Student: The target is a bacterial DUF433-containing protein: MQFEDYFYFFEDEIRLKGHRIWIDDVVNYYHQGYSPEQIASEFPGLKLEVLYATIAYYLHNQAQIDAYITQLKAWRERQYQTARTNSMMHRLRERVQRSP

The starting nanobody, numbered sequentially, is: QVQLVETGGGSVQAGDSLTLSCAASERISSLFSMGWYRQVPGKEREPVAALNIDIDITNYADSVEGRFTISRDNAKNTMYLRMSSLKPEDTAVYYCAAFRGPSRSPGDRYWGQGTQVTVSS

Structure prediction before any mutation:
Amino acid sequence: MQFEDYFYFFEDEIRLKGHRIWIDDVVNYYHQGYSPEQIASEFPGLKLEVLYATIAYYLHNQAQIDAYITQLKAWRERQYQTARTNSMMHRLRERVQRSP
Amino acid sequence: QVQLVETGGGSVQAGDSLTLSCAASERISSLFSMGWYRQVPGKEREPVAALNIDIDITNYADSVEGRFTISRDNAKNTMYLRMSSLKPEDTAVYYCAAFRGPSRSPGDRYWGQGTQVTVSS
Repeated sequence: MQFEDYFYFFEDEIRLKGHRIWIDDVVNYYHQGYSPEQIASEFPGLKLEVLYATIAYYLHNQAQIDAYITQLKAWRERQYQTARTNSMMHRLRERVQRSP
Repeated sequence: QVQLVETGGGSVQAGDSLTLSCAASERISSLFSMGWYRQVPGKEREPVAALNIDIDITNYADSVEGRFTISRDNAKNTMYLRMSSLKPEDTAVYYCAAFRGPSRSPGDRYWGQGTQVTVSS
């Protein structure tokens, strides 16, 4: 049994095969102190074998996966800040347009 | 809209080396990832090599690991695939790909037109 048997590797992503669950979803719970059994309860239909395999794969590749998760967080933060700035600029433009 | 142009394909003999280039229409440093894919007629396009831009991590398909090297030159806006110890089974159309965000996001994926690599015995 190879790790490839548990995952679908899609470009930058590692997804649990047969599920809409990505490795970063599992790792985020793991970092919060959840046991594999507790994580499984958050994902209906996910077998415990798959969870333990996912955590083992993460621990084996921890530096690379942690770097990827950090990259995802930074990208999401940039999208949030861009959206917030655009909303601000829209409100400022509305005020200028309404000026007597 | 990222435009990608592959060059460097051609016909070579088994054991030869070949380097593919992918020129991008915008700064590579602004992309999330880039990669090389290949397709043999009648088969699905398969990943060959990938480069995560921000964290500079590379990965390779098992069939090419140790023989192929992905790299980039930000000043030239160009990604490369150095292929050594080529085998007839490496014969395929090679595509360059670029991504503005993680592949699961709604962001666009961009492809080049492809370049043919043919490896004879």

All structures and binding effects here are computational predictions, with no experimental measurements behind them.

Does the I57H variant bind more tightly than the starting design?

Tutor: Yes, far more tightly in the prediction, so it becomes the parent. In CDR2, I57 lies against target Q64, whereas H57 meets target F9, plausibly a favorable pairing of rings. Binder S30 also gains a backbone hydrogen bond to target Q71, while N52 loses its bond there.

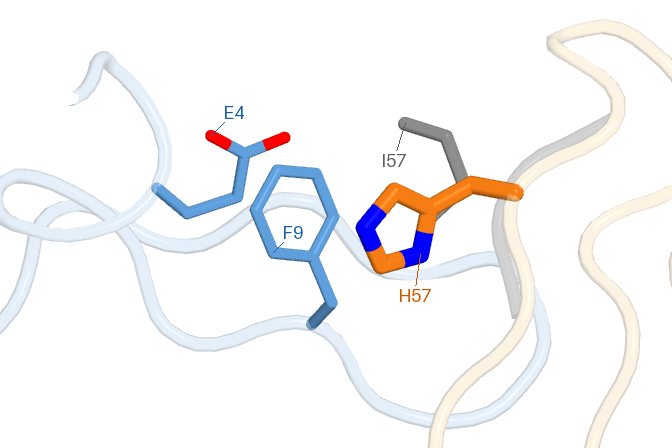
I57H near target E4 and F9, with the old binder overlaid on the new pose (old side chain gray, new orange, target residues blue). Only one of the repeated predictions is pictured each time, with dashes for its possible hydrogen bonds; the text follows the consensus of the predictions, so the two can differ.

Student: With P102Y/R104M, would the binder hold on more firmly?

Tutor: No, far less firmly by prediction, and no reliable pose emerges. In the parent's CDR3, P102 rests on target L72 and W75, and R104 forms a salt bridge with target D24. Losing proline's rigidity or arginine's charge could be responsible.

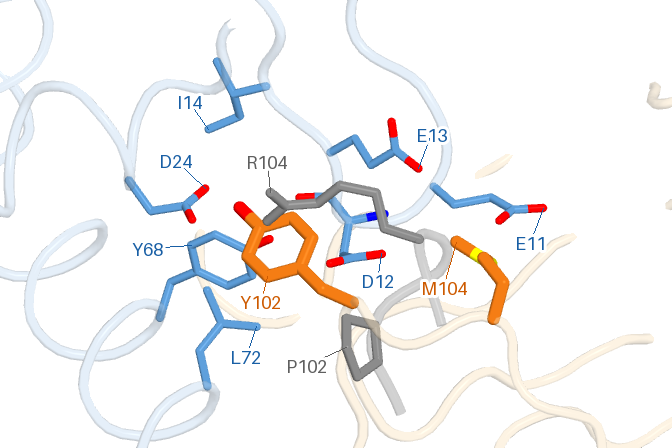
P102Y/R104M overlaid on the parent's pose, near target E13, D24 and L72.

Student: If we swap in S103N, does the hold change?

Tutor: Yes, it is predicted to weaken greatly. CDR3's S103 hydrogen-bonds to target D12 and E13. Asparagine keeps a backbone bond to E13 but loses D12, and the pose shifts, suggesting this spot suits a small hydroxyl.

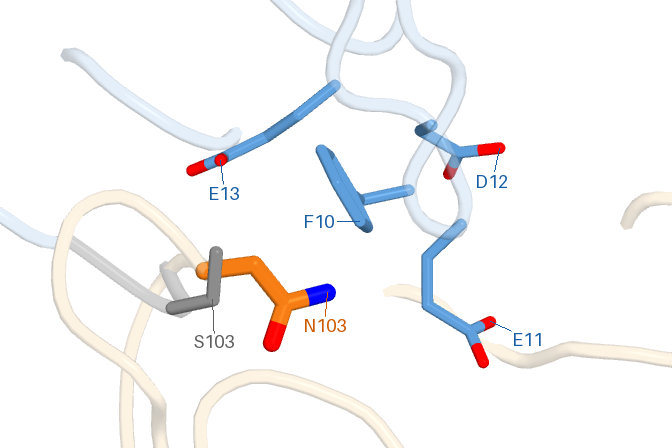
S103N beside target F10 through E13.

Student: Suppose D54N is present. Is this a poorer binder?

Tutor: No, a better one as modelled, and the new parent. This CDR2 position stays against target Y68 and adds a hydrogen bond to target Q71. Unlike aspartate, the amide can donate hydrogen bonds, which may explain the gain.

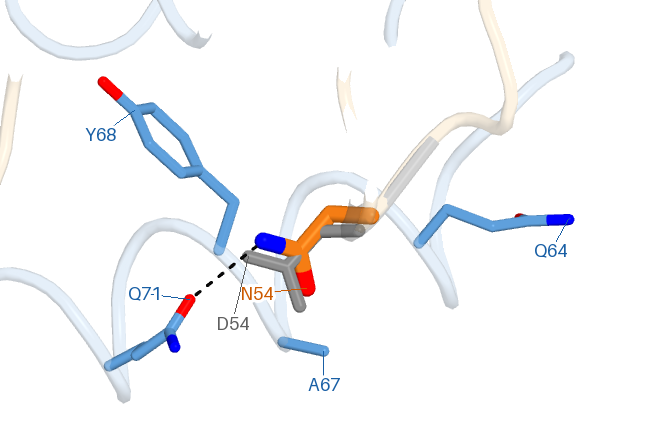
D54N near target Y68 and Q71.

Student: Does S33D bind more tightly than that parent?

Tutor: No, predicted binding is far weaker, without a dependable pose. CDR1's S33 touches target E11, so aspartate probably adds both bulk and repulsion beside that acid.

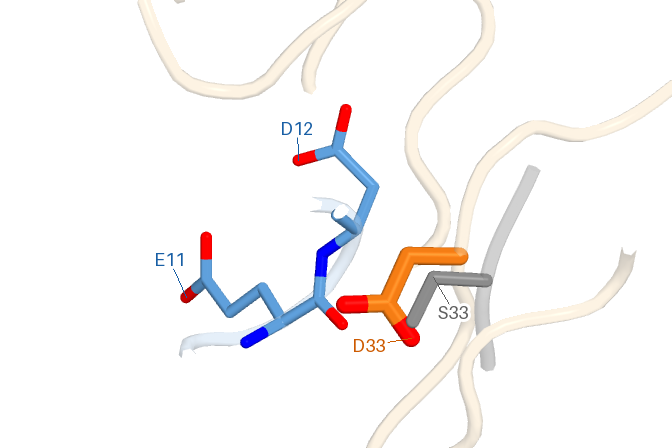
S33D next to target E11 and D12.

Student: Would F32Y give a firmer grip?

Tutor: No, a much looser one is expected. CDR1's F32 nestles among target D12, Y68, Q71, L72 and W75. Tyrosine hydrogen-bonds to the Q71 backbone but loses W75, so accommodating its hydroxyl may spoil the ring's fit.

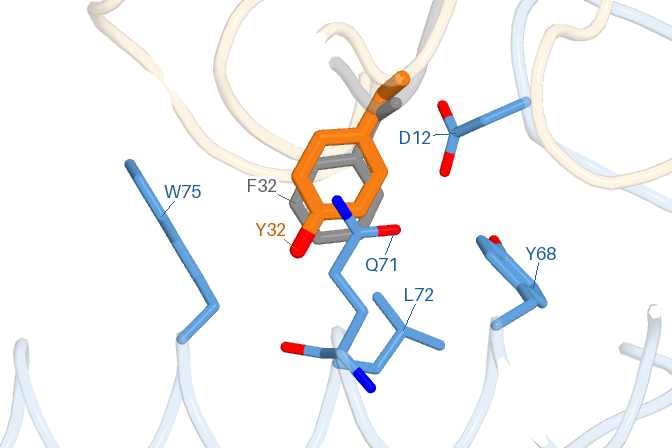
F32Y among target D12, Y68, Q71, L72 and W75.

Student: Does swapping in S30T/D108L make a difference?

Tutor: Yes, the modelled hold weakens. In CDR1, T30 preserves the backbone bond to target Q71. In CDR3, L108 replaces a hydrogen bond to target W75 with nonpolar contact, and binder S105 loses touch with W75. That trade may be the cost, though neither substitution appears alone.

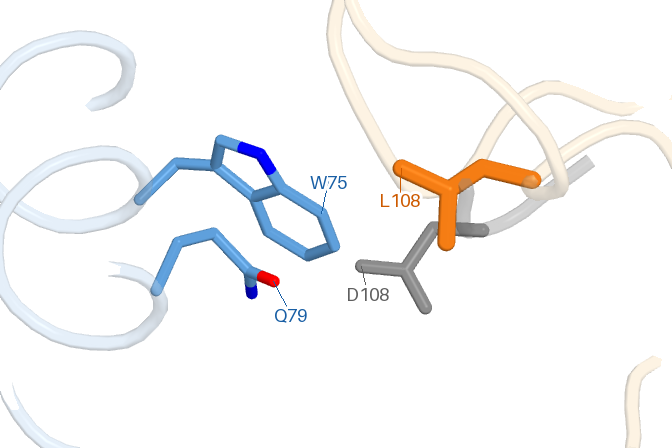
D108L near target W75 and Q79.

Student: Suppose we have N59D/F99L. Does binding suffer?

Tutor: No, it is predicted to improve, and both substitutions enter the parent. In CDR2, N59 only grazes target F9, F10 and E11, while D59 settles against F9. In CDR3, L99 touches target E11 as F99 does, and R109 gains a salt bridge to E11. The smaller leucine might make room for that, but either substitution could deserve the credit.

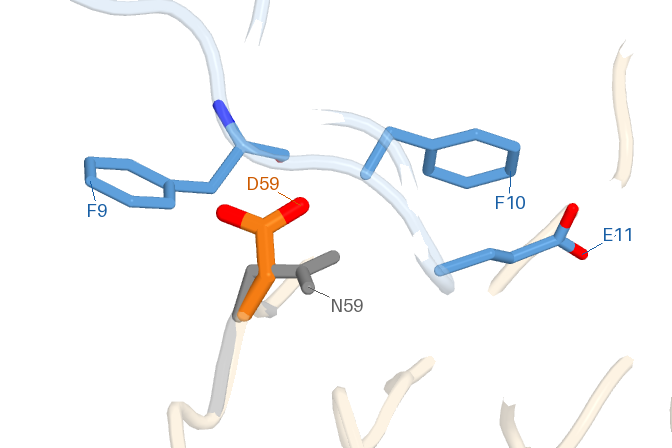
N59D beside target F9, F10 and E11.

Student: Is L99K/D108Y a tighter binder?

Tutor: No, a far weaker one by prediction, with no trustworthy pose. Lysine near target E11 looks attractive, but it replaces leucine's contact, while tyrosine removes the aspartate that hydrogen-bonds to target W75. Their effects cannot be separated.

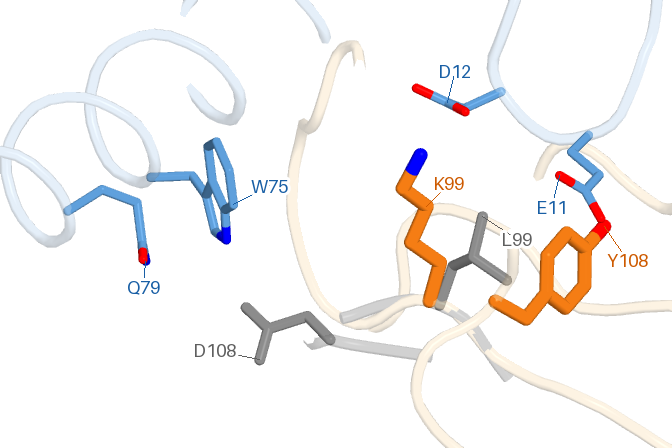
L99K/D108Y overlaid on the parent's pose, near target E11 and W75.

Student: Would S33E/L51I hold on more firmly?

Tutor: No, far less firmly as computed, again without a credible pose. CDR2's L51 hardly reaches target E11. A larger, acidic residue at binder position 33 is the likelier culprit, given S33D, although L51I may contribute.

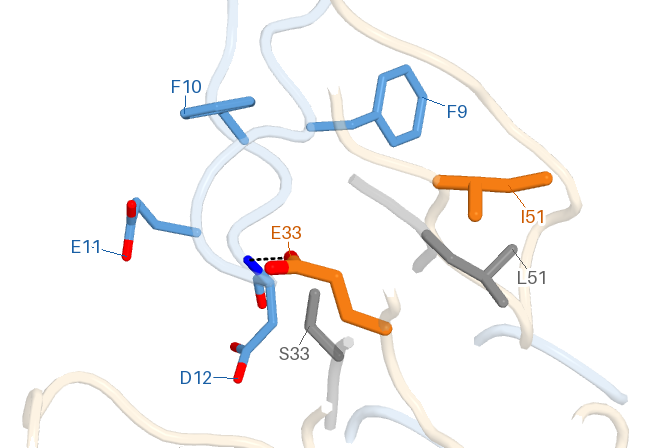
S33E/L51I near target F9 through D12.

Student: If we swap in L51G, does anything change?

Tutor: Not really; the predicted hold is about the same, so the parent stays. Glycine, like leucine, only brushes target E11, suggesting this side chain contributes little. Elsewhere, binder L31 gains a backbone bond to target Q71, while binder S103 loses a bond to target D12.

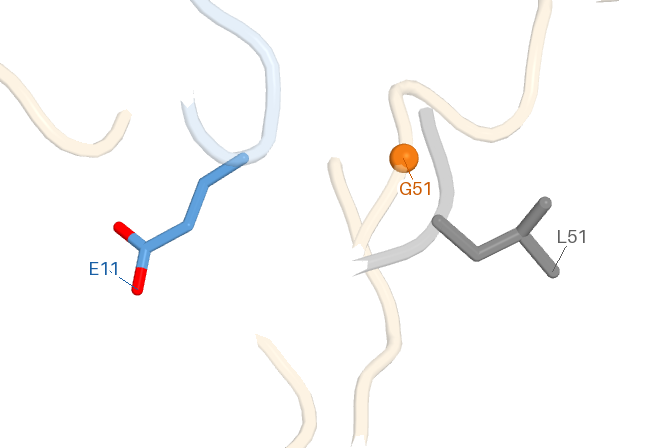
L51G near target E11.

Student: Suppose F32P is present. Is the binder poorer?

Tutor: Yes, poorer in the prediction. Proline scarcely reaches target D12, Y68 and Q71 and loses L72 and W75 altogether. It seems too small to replace the aromatic ring.

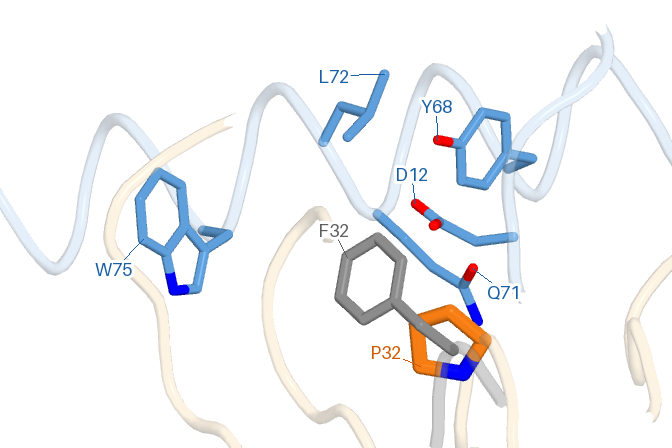
F32P facing target D12, Y68, Q71, L72 and W75.

Student: Does F32Y bind more tightly now that the parent carries N59D/F99L?

Tutor: No, it is again predicted to bind far less tightly. The bond to target Q71's backbone reappears, but the ring loses both L72 and W75. Binder S30 and D108 also lose their hydrogen bonds to the target.

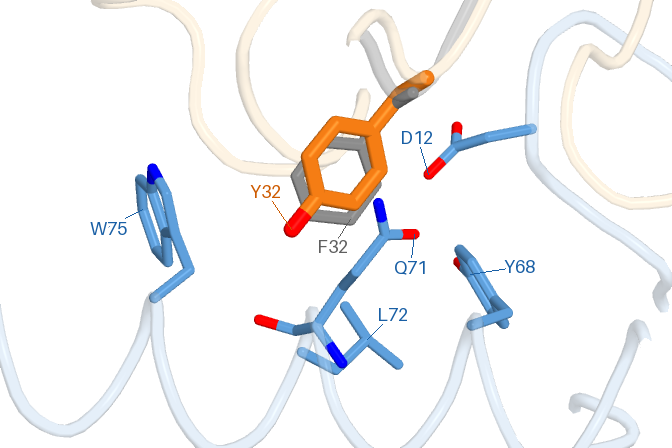
F32Y among target D12, Y68, Q71, L72 and W75.

Student: Would S33H make the grip firmer?

Tutor: No, the computed grip loosens. Histidine still touches target E11, but binder P47, A50 and N52 lose contacts with target F10, E11 and D12, respectively. Crowding would fit all three replacements of S33, with negative charge perhaps making matters worse.

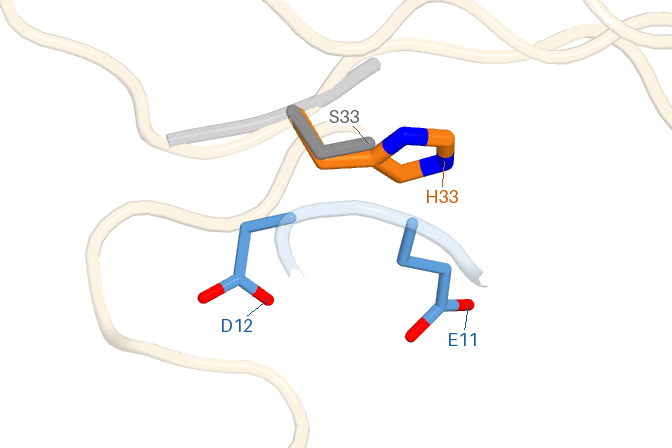
S33H beside target E11 and D12.

Student: With H57E swapped in, is the hold different?

Tutor: Yes, the binder is expected to lose much of it. Histidine lies against target F9, whereas glutamate finds no lasting partner. Together with I57H, this suggests that a ring suits the position.

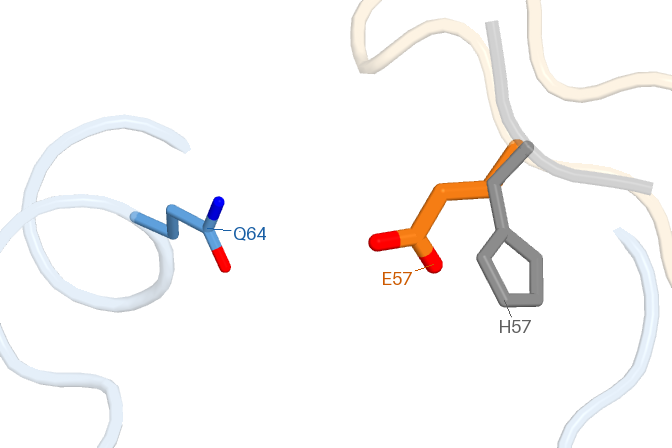
H57E with target Q64, the old binder overlaid on the new pose.

Student: Suppose we use F32W. Does that make a poorer binder?

Tutor: Yes, a poorer one as modelled. Tryptophan keeps all of phenylalanine's target partners, so those contacts don't explain the drop. Binder S30 loses its backbone bond to target Q71, perhaps because the larger ring nudges CDR1.

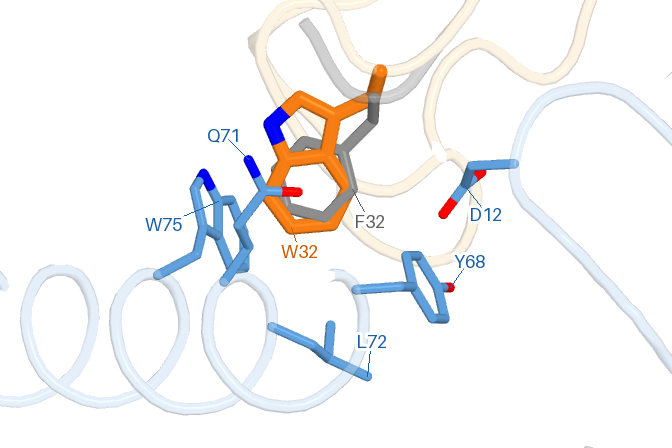
F32W among target D12, Y68, Q71, L72 and W75.

Student: Which design is best overall?

Tutor: The one carrying D54N/H57 and N59D/F99L, that is, D54N/I57H/N59D/F99L relative to the start. It is predicted to bind far better than the starting design, with a confidently modelled interface: QVQLVETGGGSVQAGDSLTLSCAASERISSLFSMGWYRQVPGKEREPVAALNINIDHTDYADSVEGRFTISRDNAKNTMYLRMSSLKPEDTAVYYCAALRGPSRSPGDRYWGQGTQVTVSS

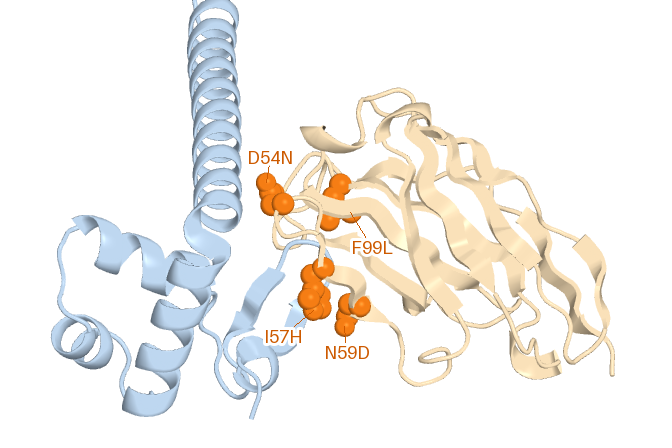
The final complex, with the target pale blue, the binder pale orange and the substituted side chains as orange spheres.

Student: What does this target want from a binder?

Tutor: On the target's helical face of Y68, Q71, L72 and W75, the predictions favor phenylalanine at binder position 32 and a neutral amide at 54. Against target F9, they favor histidine at 57. Around the acidic target stretch from E11 to E13, they favor small, uncharged serines at binder positions 33 and 103.

D59 and L99 are favored as a pair, with binder R109 bridging to target E11. Binder P102, R104 and D108 look worth keeping for their contacts with target L72, D24 and W75, though they change only in double substitutions. Binder position 51 tolerates glycine.

The predictions argue against acids at 33 or 57, larger side chains at 33 or 103, and tyrosine, tryptophan or proline at 32, even when the replacement offers a new hydrogen bond.